The target is 2-amino-4-hydroxy-6-hydroxymethyldihydropteridine pyrophosphokinase from Pseudomonadota.

Target sequence: MTAAYVGLGANLDGPRRQVLAALEELAQLPRTQLTARSSLYRSAPLGHLEQPEFINAVARLETALEPEALWAALQAIERAHGRERTFRDAPRTLDLDLLLYGEARIASPALTVPHPRLHERAFVLLPLTEIDPQAQIPGYGRAHTLLGRCAGQVIERLSS

Starting minibinder: MLTPRQRYLRRLKREFARARRRYDPVFADGPAAELEREYRAEVVQIEEARSVGEFERALWKIEEAIARALAAREAAQ

Predicted complex (target, then binder):
Amino acid sequence: MTAAYVGLGANLDGPRRQVLAALEELAQLPRTQLTARSSLYRSAPLGHLEQPEFINAVARLETALEPEALWAALQAIERAHGRERTFRDAPRTLDLDLLLYGEARIASPALTVPHPRLHERAFVLLPLTEIDPQAQIPGYGRAHTLLGRCAGQVIERLSS
Amino acid sequence: MLTPRQRYLRRLKREFARARRRYDPVFADGPAAELEREYRAEVVQIEEARSVGEFERALWKIEEAIARALAAREAAQ
């Protein structure tokens, strides 16, 4: 079993509902247990009439799936959420990202883990440190320390 | 007149436009045609972004696509 961390993001068609539903689906994956999930977080909007709500969360899994198999399962969940394949005007619906897979550093055509910008983004670092205060980012150090460098990124924790 | 956050977003878009000199060639004439389509879709999302959040999410996807495309080029050697 390997500890893996999944980033969840949504901004269309009930984004909070979609993230919560995706968390339930992660718990149903074969050979996998959902062992922690963060609060929901919202990025600060600019103008209420023009912007959908951006919701982020992080989940911790214990999995026997290989990284590519886990990634494929995440993409299947995205498809099941009716992700629109619009090519012009529609915003995205649900995104799932494989953030960490144990201490692995993976660079392949199919998958990059950790994400190359993970160490710079509060919308993943804040929920990640909520559920694993001791998290280490391979190649970059402690997530808690890296989060301290994101002070200008406005994000708020939601109560539900 | 633009607000401070709108000016910041415009600066981010300009910096991204300059970075395309480095990004676009990663996808040229390579084995990563599907990744190129993903990249170009996210470039549109950056150009249409109306918030820093939209910009950052699209950039997040672009950086992943670049890393995967570079890996695909190395695998093809």

All structures and outcomes here are computed predictions, not measurements, and real binding may differ.

## Mutant 1

Evaluate the effect of Ala19→Glu + Arg50→Glu + Glu74→Lys on the starting binder's affinity for the target.

Predicted affinity falls sharply. Binder Ala19 and Glu74 have no lasting contacts, and loop residue Arg50 only grazes target Gln51. The mutant cannot be placed reliably, which these sparse contacts do not explain. The starting binder remains the working design.

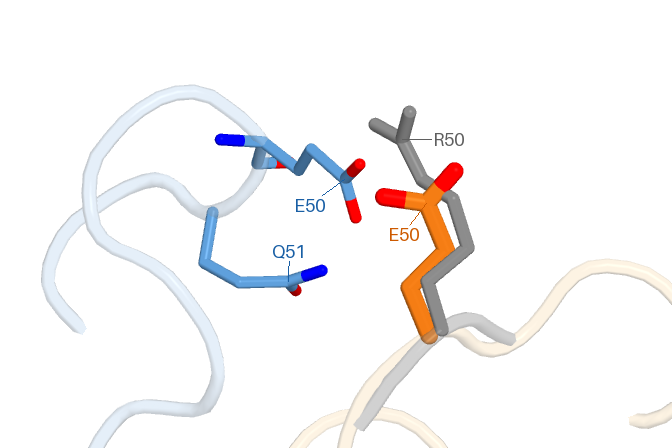
Arg50→Glu on the earlier pose, with the old side chain gray, the new one orange, and target Glu50 and Gln51 blue. Here and below, any dashes link polar atoms that lie close in one sampled model; the description keeps to bonds found in a majority of the models.

## Mutant 2

Is binding worse or better with Trp60→Leu + Lys61→Glu + Glu63→Arg?

Far worse, the prediction says, with no dependable pose. In the binder's third helix, Trp60 nestles among target residues including Leu99, Leu118, Phe123 and Val124, hydrogen-bonding to Asp97. Binder Lys61 and Glu63 form salt bridges with target Asp97 and Arg117, respectively. Leucine probably underfills the pocket, and both charge reversals could turn attraction into repulsion.

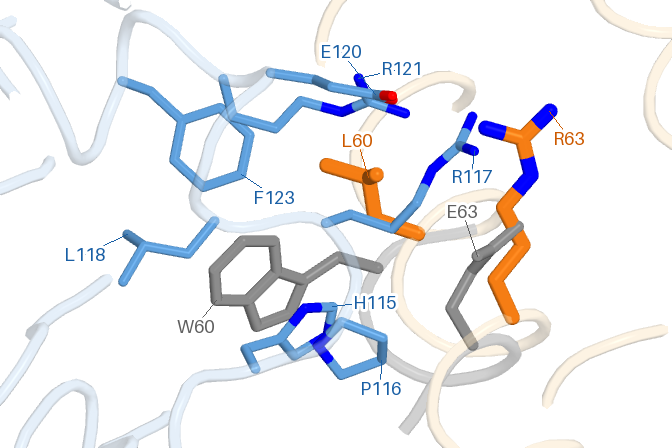
Trp60→Leu + Glu63→Arg on the earlier pose, with target His115, Arg117, Leu118 and Phe123.

## Mutant 3

I'm deciding whether to order Arg57→His. Does it bind better or worse than the working design?

Better; predicted binding improves greatly. In the third helix, Arg57 pairs with target Asp95 but lies near the positive target Arg92. Histidine instead rests against target Phe54 and Phe123 and hydrogen-bonds to Asn56. A largely neutral ring plausibly suits these aromatic neighbours and eases repulsion.

The pose also shifts: binder Arg5 gains a hydrogen bond to the target's Ala44 backbone, binder Tyr8 meets target Gly152 and Gln153, and binder Glu56 loses its salt bridge to target Arg121. This mutant becomes the working design.

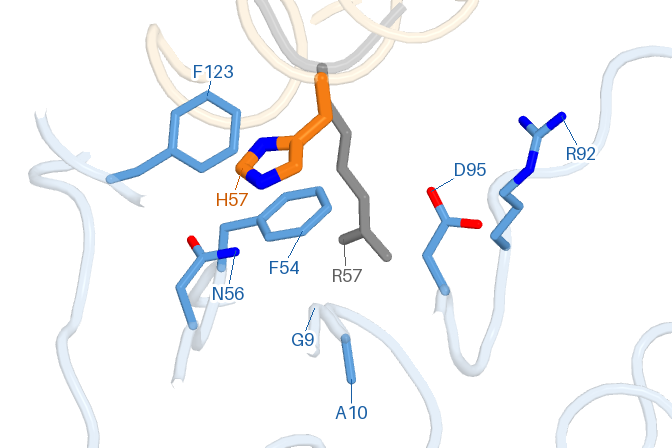
Arg57→His, with target Phe54, Asn56, Arg92, Asp95 and Phe123.

## Mutant 4

Evaluate the effect of Glu38→Gln on affinity.

Predicted affinity decreases. Neither side chain at this second-helix position keeps contact with the target. Binder Arg5 loses its hydrogen bond to target Ala44, but nothing local explains the result.

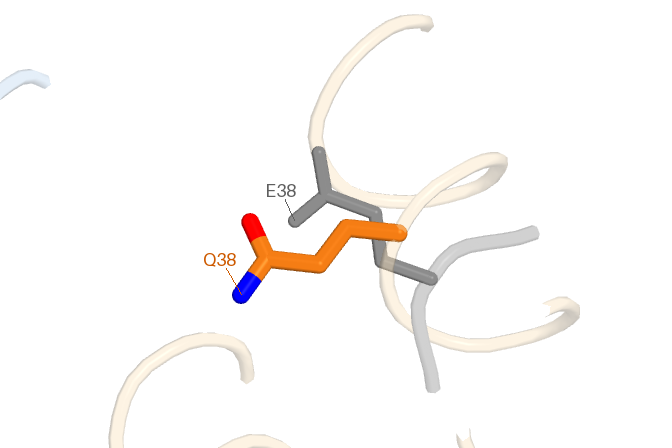
Glu38→Gln, with no target residue near enough to draw.

## Mutant 5

Is binding worse or better with Arg5→Ile?

Worse, as modelled. Arg5, in the first helix, hydrogen-bonds to the backbone of target Ala44 and Pro45. Isoleucine's side chain cannot do so and lies against target His48 instead, while binder Tyr8 leaves target Gly152 and Gln153. Arginine may therefore help position this helix.

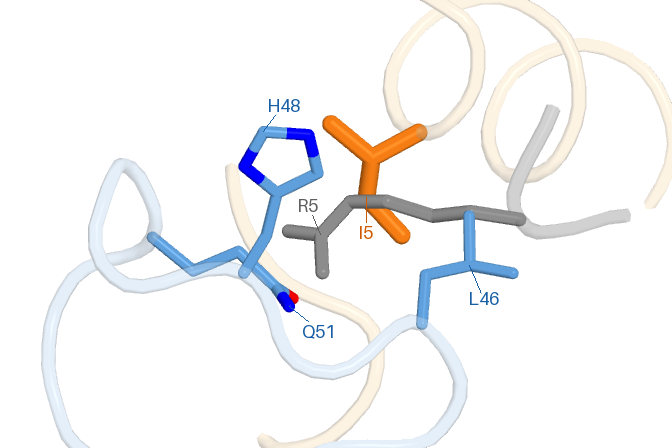
Arg5→Ile on the new pose, with target Leu46, His48 and Gln51.

## Mutant 6

I'm considering ordering His57→Tyr. Does it bind better or worse than the working design?

Neither; predicted binding is about the same. Tyrosine keeps the contacts with target Phe54 and Phe123, adds Arg92 and Asp95, and hydrogen-bonds to Asp97 in place of Asn56. Either polar ring seems to suit this site. The working design keeps His57.

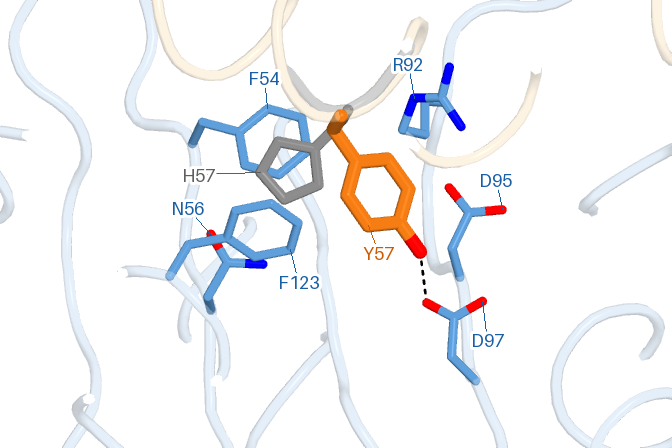
His57→Tyr, with target Phe54, Asn56, Asp97 and Phe123.

## Mutant 7

Evaluate the effect of Glu15→Trp + Ala41→Glu + Arg50→Gln on affinity.

Computed affinity decreases greatly, and no reliable pose emerges. Tryptophan cannot keep the salt bridge from first-helix Glu15 to target Arg121. Binder Ala41 brushes target Asp89, which might repel a glutamate, and binder Arg50 contacts target Leu46 and Gln51. Any of the replacements could contribute.

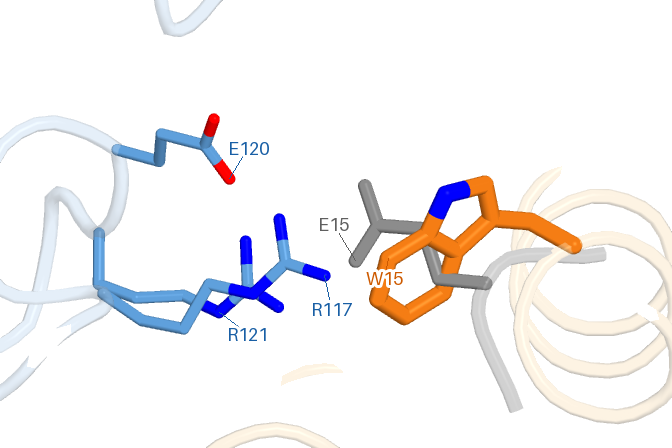
Glu15→Trp on the earlier pose, with target Arg117, Glu120 and Arg121.

## Mutant 8

Is binding worse or better with Val52→Tyr + Trp60→Leu + Lys61→Asn?

Much worse in the prediction, which leaves the binder's placement uncertain. Binder Val52 sits against target Leu46, where tyrosine may be too bulky. The other replacements remove the pocket-filling ring and the salt bridge to target Asp97, so the cause cannot be narrowed to one.

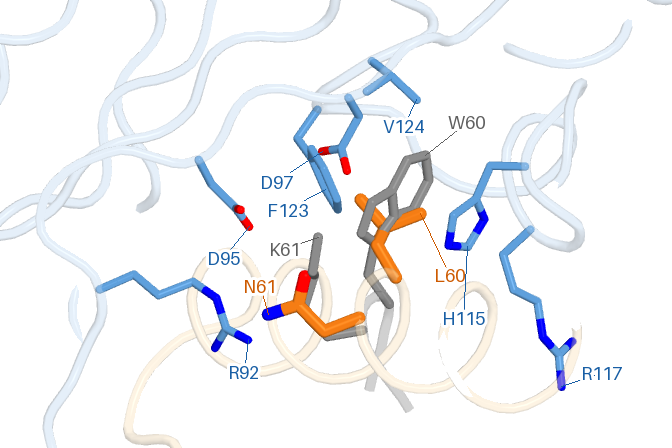
Trp60→Leu + Lys61→Asn on the earlier pose, with target Asp97, His115 and Phe123.

## Mutant 9

Before I order Tyr8→Ile, should I expect better or worse binding?

Worse; expected binding drops steeply. First-helix Tyr8 lies against target Gly152 and Gln153, whereas isoleucine finds no steady partner. Binder Arg5 also loses its bond to target Ala44. The shorter, branched side chain probably cannot reach the surface that the ring covers.

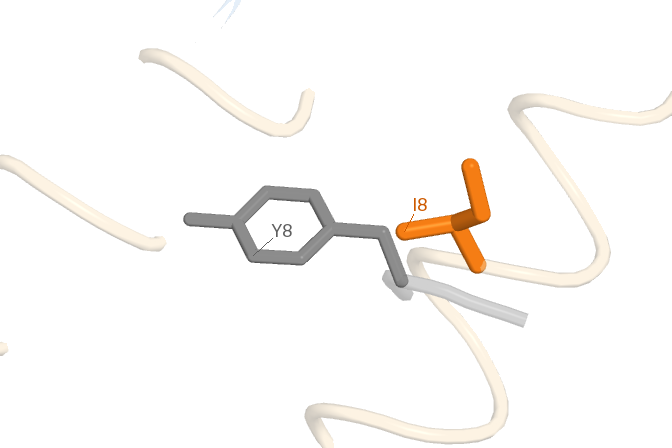
Tyr8→Ile on the new pose, with no target residue near enough to draw.

## Mutant 10

Evaluate the effect of Pro4→Thr + Ala49→Gln + Lys61→Glu on affinity.

Predicted affinity falls a long way, with no trustworthy pose. Binder Pro4 and Ala49 only skim target Gly152 and Leu46, respectively, while binder Lys61 pairs with target Asp97. Putting an acid beside that aspartate is a plausible cause, though it is not tested alone.

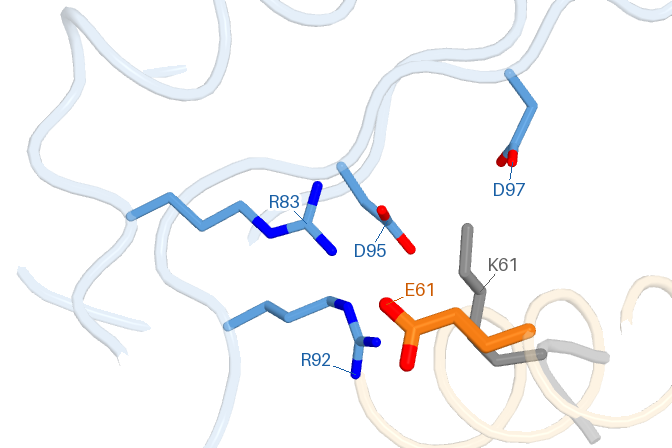
Lys61→Glu on the earlier pose, with target Arg92, Asp95 and Asp97.

## Mutant 11

Is binding worse or better with Leu12→Arg + Glu54→Ala + Ala72→His?

Far worse, as computed. First-helix Leu12 lightly touches target Arg121, and arginine brings a like charge beside it. Binder positions 54 and 72 keep their respective contacts with target Phe54 and Pro109. Repulsion may unsettle the first helix, where Arg5 and Tyr8 both lose contacts, but the replacements are not separated.

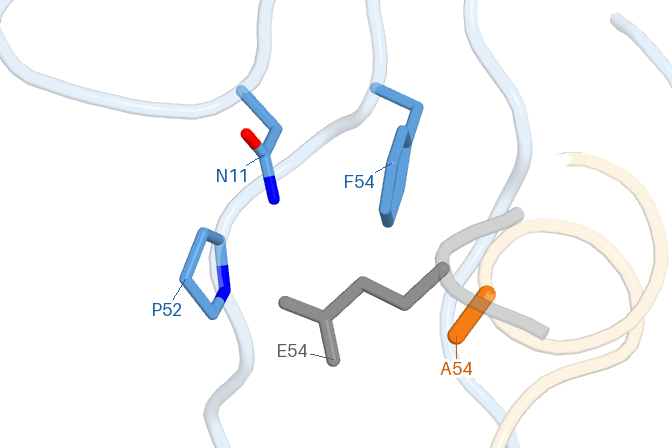
Glu54→Ala, with target Asn11, Pro52 and Phe54.

## Mutant 12

I'm deciding whether to order Glu15→Asp + Glu56→Asp + Ala72→Leu. Does it bind better or worse?

Worse; predicted binding drops. Binder Asp15 loses the salt bridge to target Arg121, and binder Asp56 scarcely reaches target Phe123, which glutamate leans against. Leucine, like alanine, meets target Pro109. Both acids keep their charge while shortening, which suggests that reach matters.

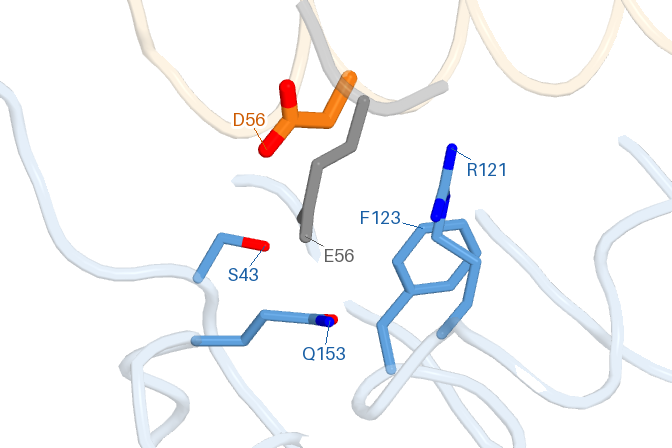
Glu56→Asp, with target Ser43, Arg121, Phe123 and Gln153.

## Mutant 13

Evaluate the effect of Glu42→Met on affinity.

Modelled affinity decreases sharply. Glu42, in the second helix, forms a salt bridge with target Arg92, while uncharged methionine makes no lasting contact. With no other replacement involved, this charge pair appears to be an important anchor.

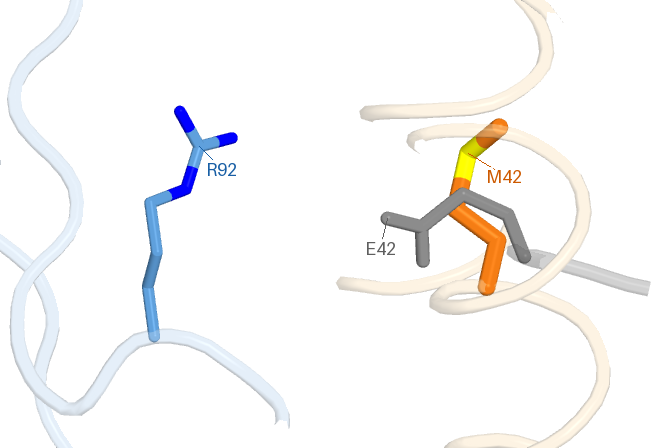
Glu42→Met, with target Arg92.

## Mutant 14

Is binding worse or better with Gln45→Leu + Ser51→Gly + Glu64→Gly?

Better, according to the prediction. Binder position 45 still brushes target Pro91, and loop position 51 trades contact with target Pro45 for a light touch on Gln51. Third-helix Glu64 lies near target Asp97; glycine removes that like charge, and binder Ala67 gains contact with target Pro116. Relief of repulsion is a reasonable explanation, though not an isolated one. All three replacements enter the working design.

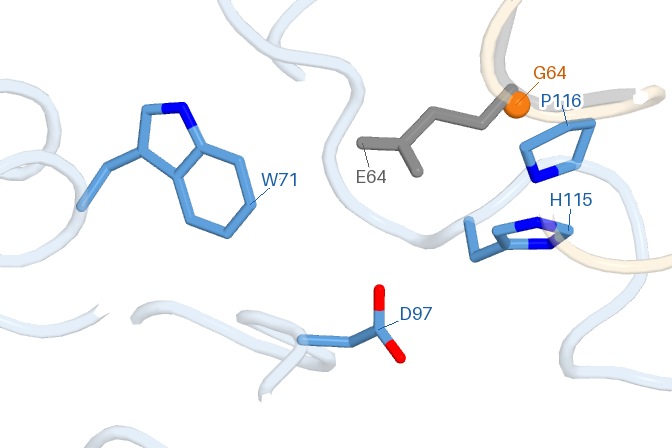
Glu64→Gly, with target Asp97, His115 and Pro116.

## Mutant 15

I might order Arg50→Thr + Gly51→Ser + Arg68→Phe. Does it bind better or worse than the working design?

Worse; predicted binding drops heavily. Binder Thr50 retains contact with target Gln51, and the restored Ser51 makes only glancing contacts. Third-helix Arg68 hydrogen-bonds to the backbone of target Pro109 and Ala110, whereas phenylalanine lies against target Thr112 and Pro116. The lost hydrogen bonds may matter most, although the loop changes could contribute.

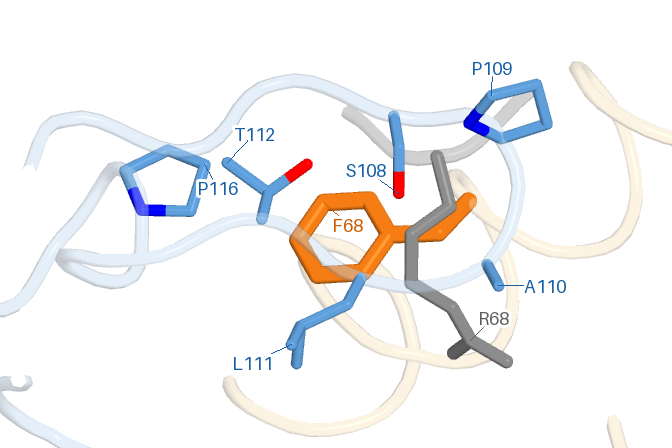
Arg68→Phe, with target Pro109, Ala110, Thr112 and Pro116.

## Mutant 16

Evaluate the effect of Glu15→Gln + Glu54→Ser + Trp60→Ser on affinity.

Expected affinity decreases greatly, and the pose is unresolved. Serine would leave the pocket around binder Trp60 mostly empty, and neutral Gln15 cannot form a salt bridge with target Arg121. Binder Glu54 has only faint contacts, so the other two replacements are likelier causes.

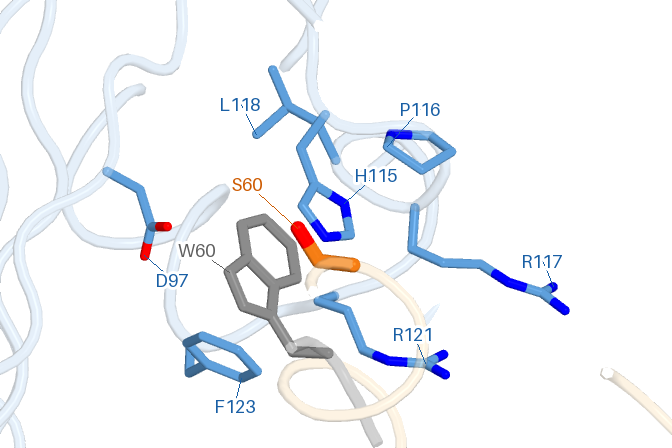
Trp60→Ser on the earlier pose, with target Asp97, His115, Leu118 and Phe123.

## Mutant 17

Is binding worse or better with Ala67→Arg?

Far worse in the prediction, which finds no convincing placement. Third-helix Ala67 fits against target Thr112 and Pro116. Arginine is probably too large for this close approach, and nearby target Arg117 may repel it.

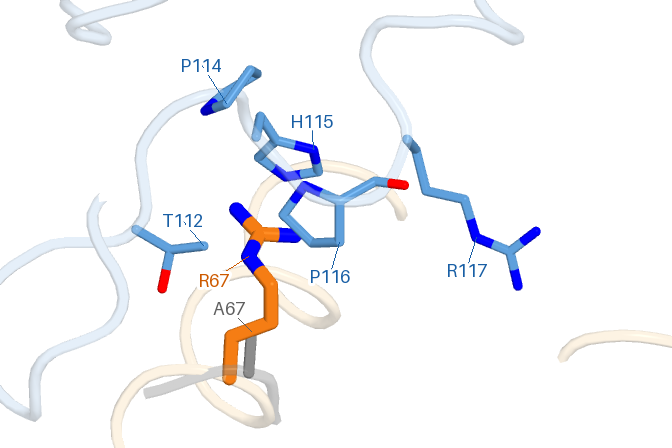
Ala67→Arg on the earlier pose, with target Thr112, Pro116 and Arg117.

## Mutant 18

I'm weighing an order for Tyr8→Trp + Gly53→Phe + Trp60→Met. Does it bind better or worse?

Worse; computed binding drops steeply, and the pose is different. Binder Gly53 only grazes target Ser43 and Phe54, but phenylalanine reaches target Asp97 and Phe123, former partners of binder Trp60. Binder Met60 meets target Pro45, Phe123 and Gln153, while position 8 moves from target Gly152 and Gln153 to Asn11 and Leu12. Redistributing the large rings apparently produces a poorer fit despite the new contacts.

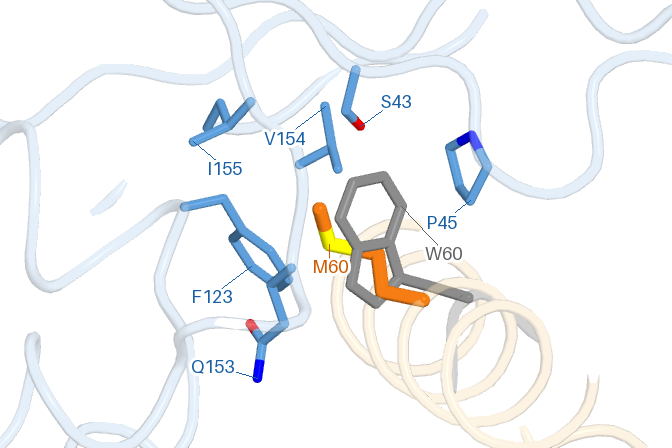
Trp60→Met on the new pose, with target Pro45, Phe123 and Gln153.

## What the target favors

The best design overall carries Gln45→Leu + Ser51→Gly + Arg57→His + Glu64→Gly. It has a confidently modelled interface and is predicted to bind far better than the start.

Final sequence: MLTPRQRYLRRLKREFARARRRYDPVFADGPAAELEREYRAEVVLIEEARGVGEFEHALWKIEGAIARALAAREAAQ

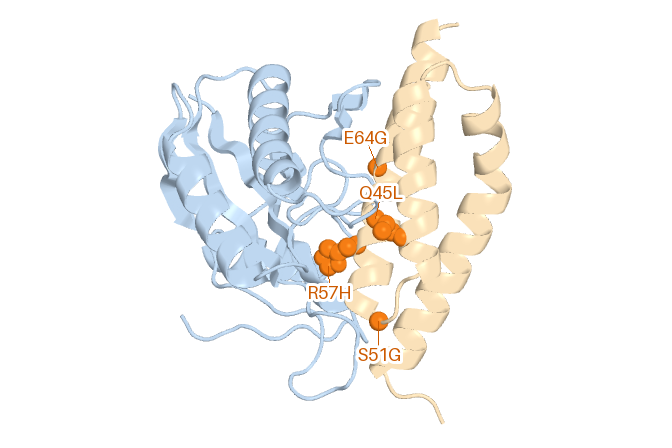
The final complex, with the target pale blue, the binder pale orange, and side chains that differ from the start as orange spheres.

The predictions favor an interface built on the binder's third helix. Position 57 suits a polar ring, histidine or tyrosine, against target Phe54 and Phe123. Binder Trp60 fills the neighbouring pocket, and Lys61 and Glu63 complement target Asp97 and Arg117, while binder Arg68 bonds to the target's backbone. These four are only ever replaced in combinations, so their individual importance is inferred. Position 67 favors a small side chain such as alanine.

On the binder's other helices, the predictions favor Arg5, the ring of Tyr8 against target Gly152 and Gln153, and Glu42 opposite target Arg92. Less directly, they support a full-length glutamate at 15, facing target Arg121.

They argue against shrinking Trp60, crowding position 67 or exchanging polar anchors for hydrophobic side chains. Like charges also seem best avoided, particularly acids at binder positions 61 and 64 near target Asp97, and arginine at 12 or 57 near the target's own arginines.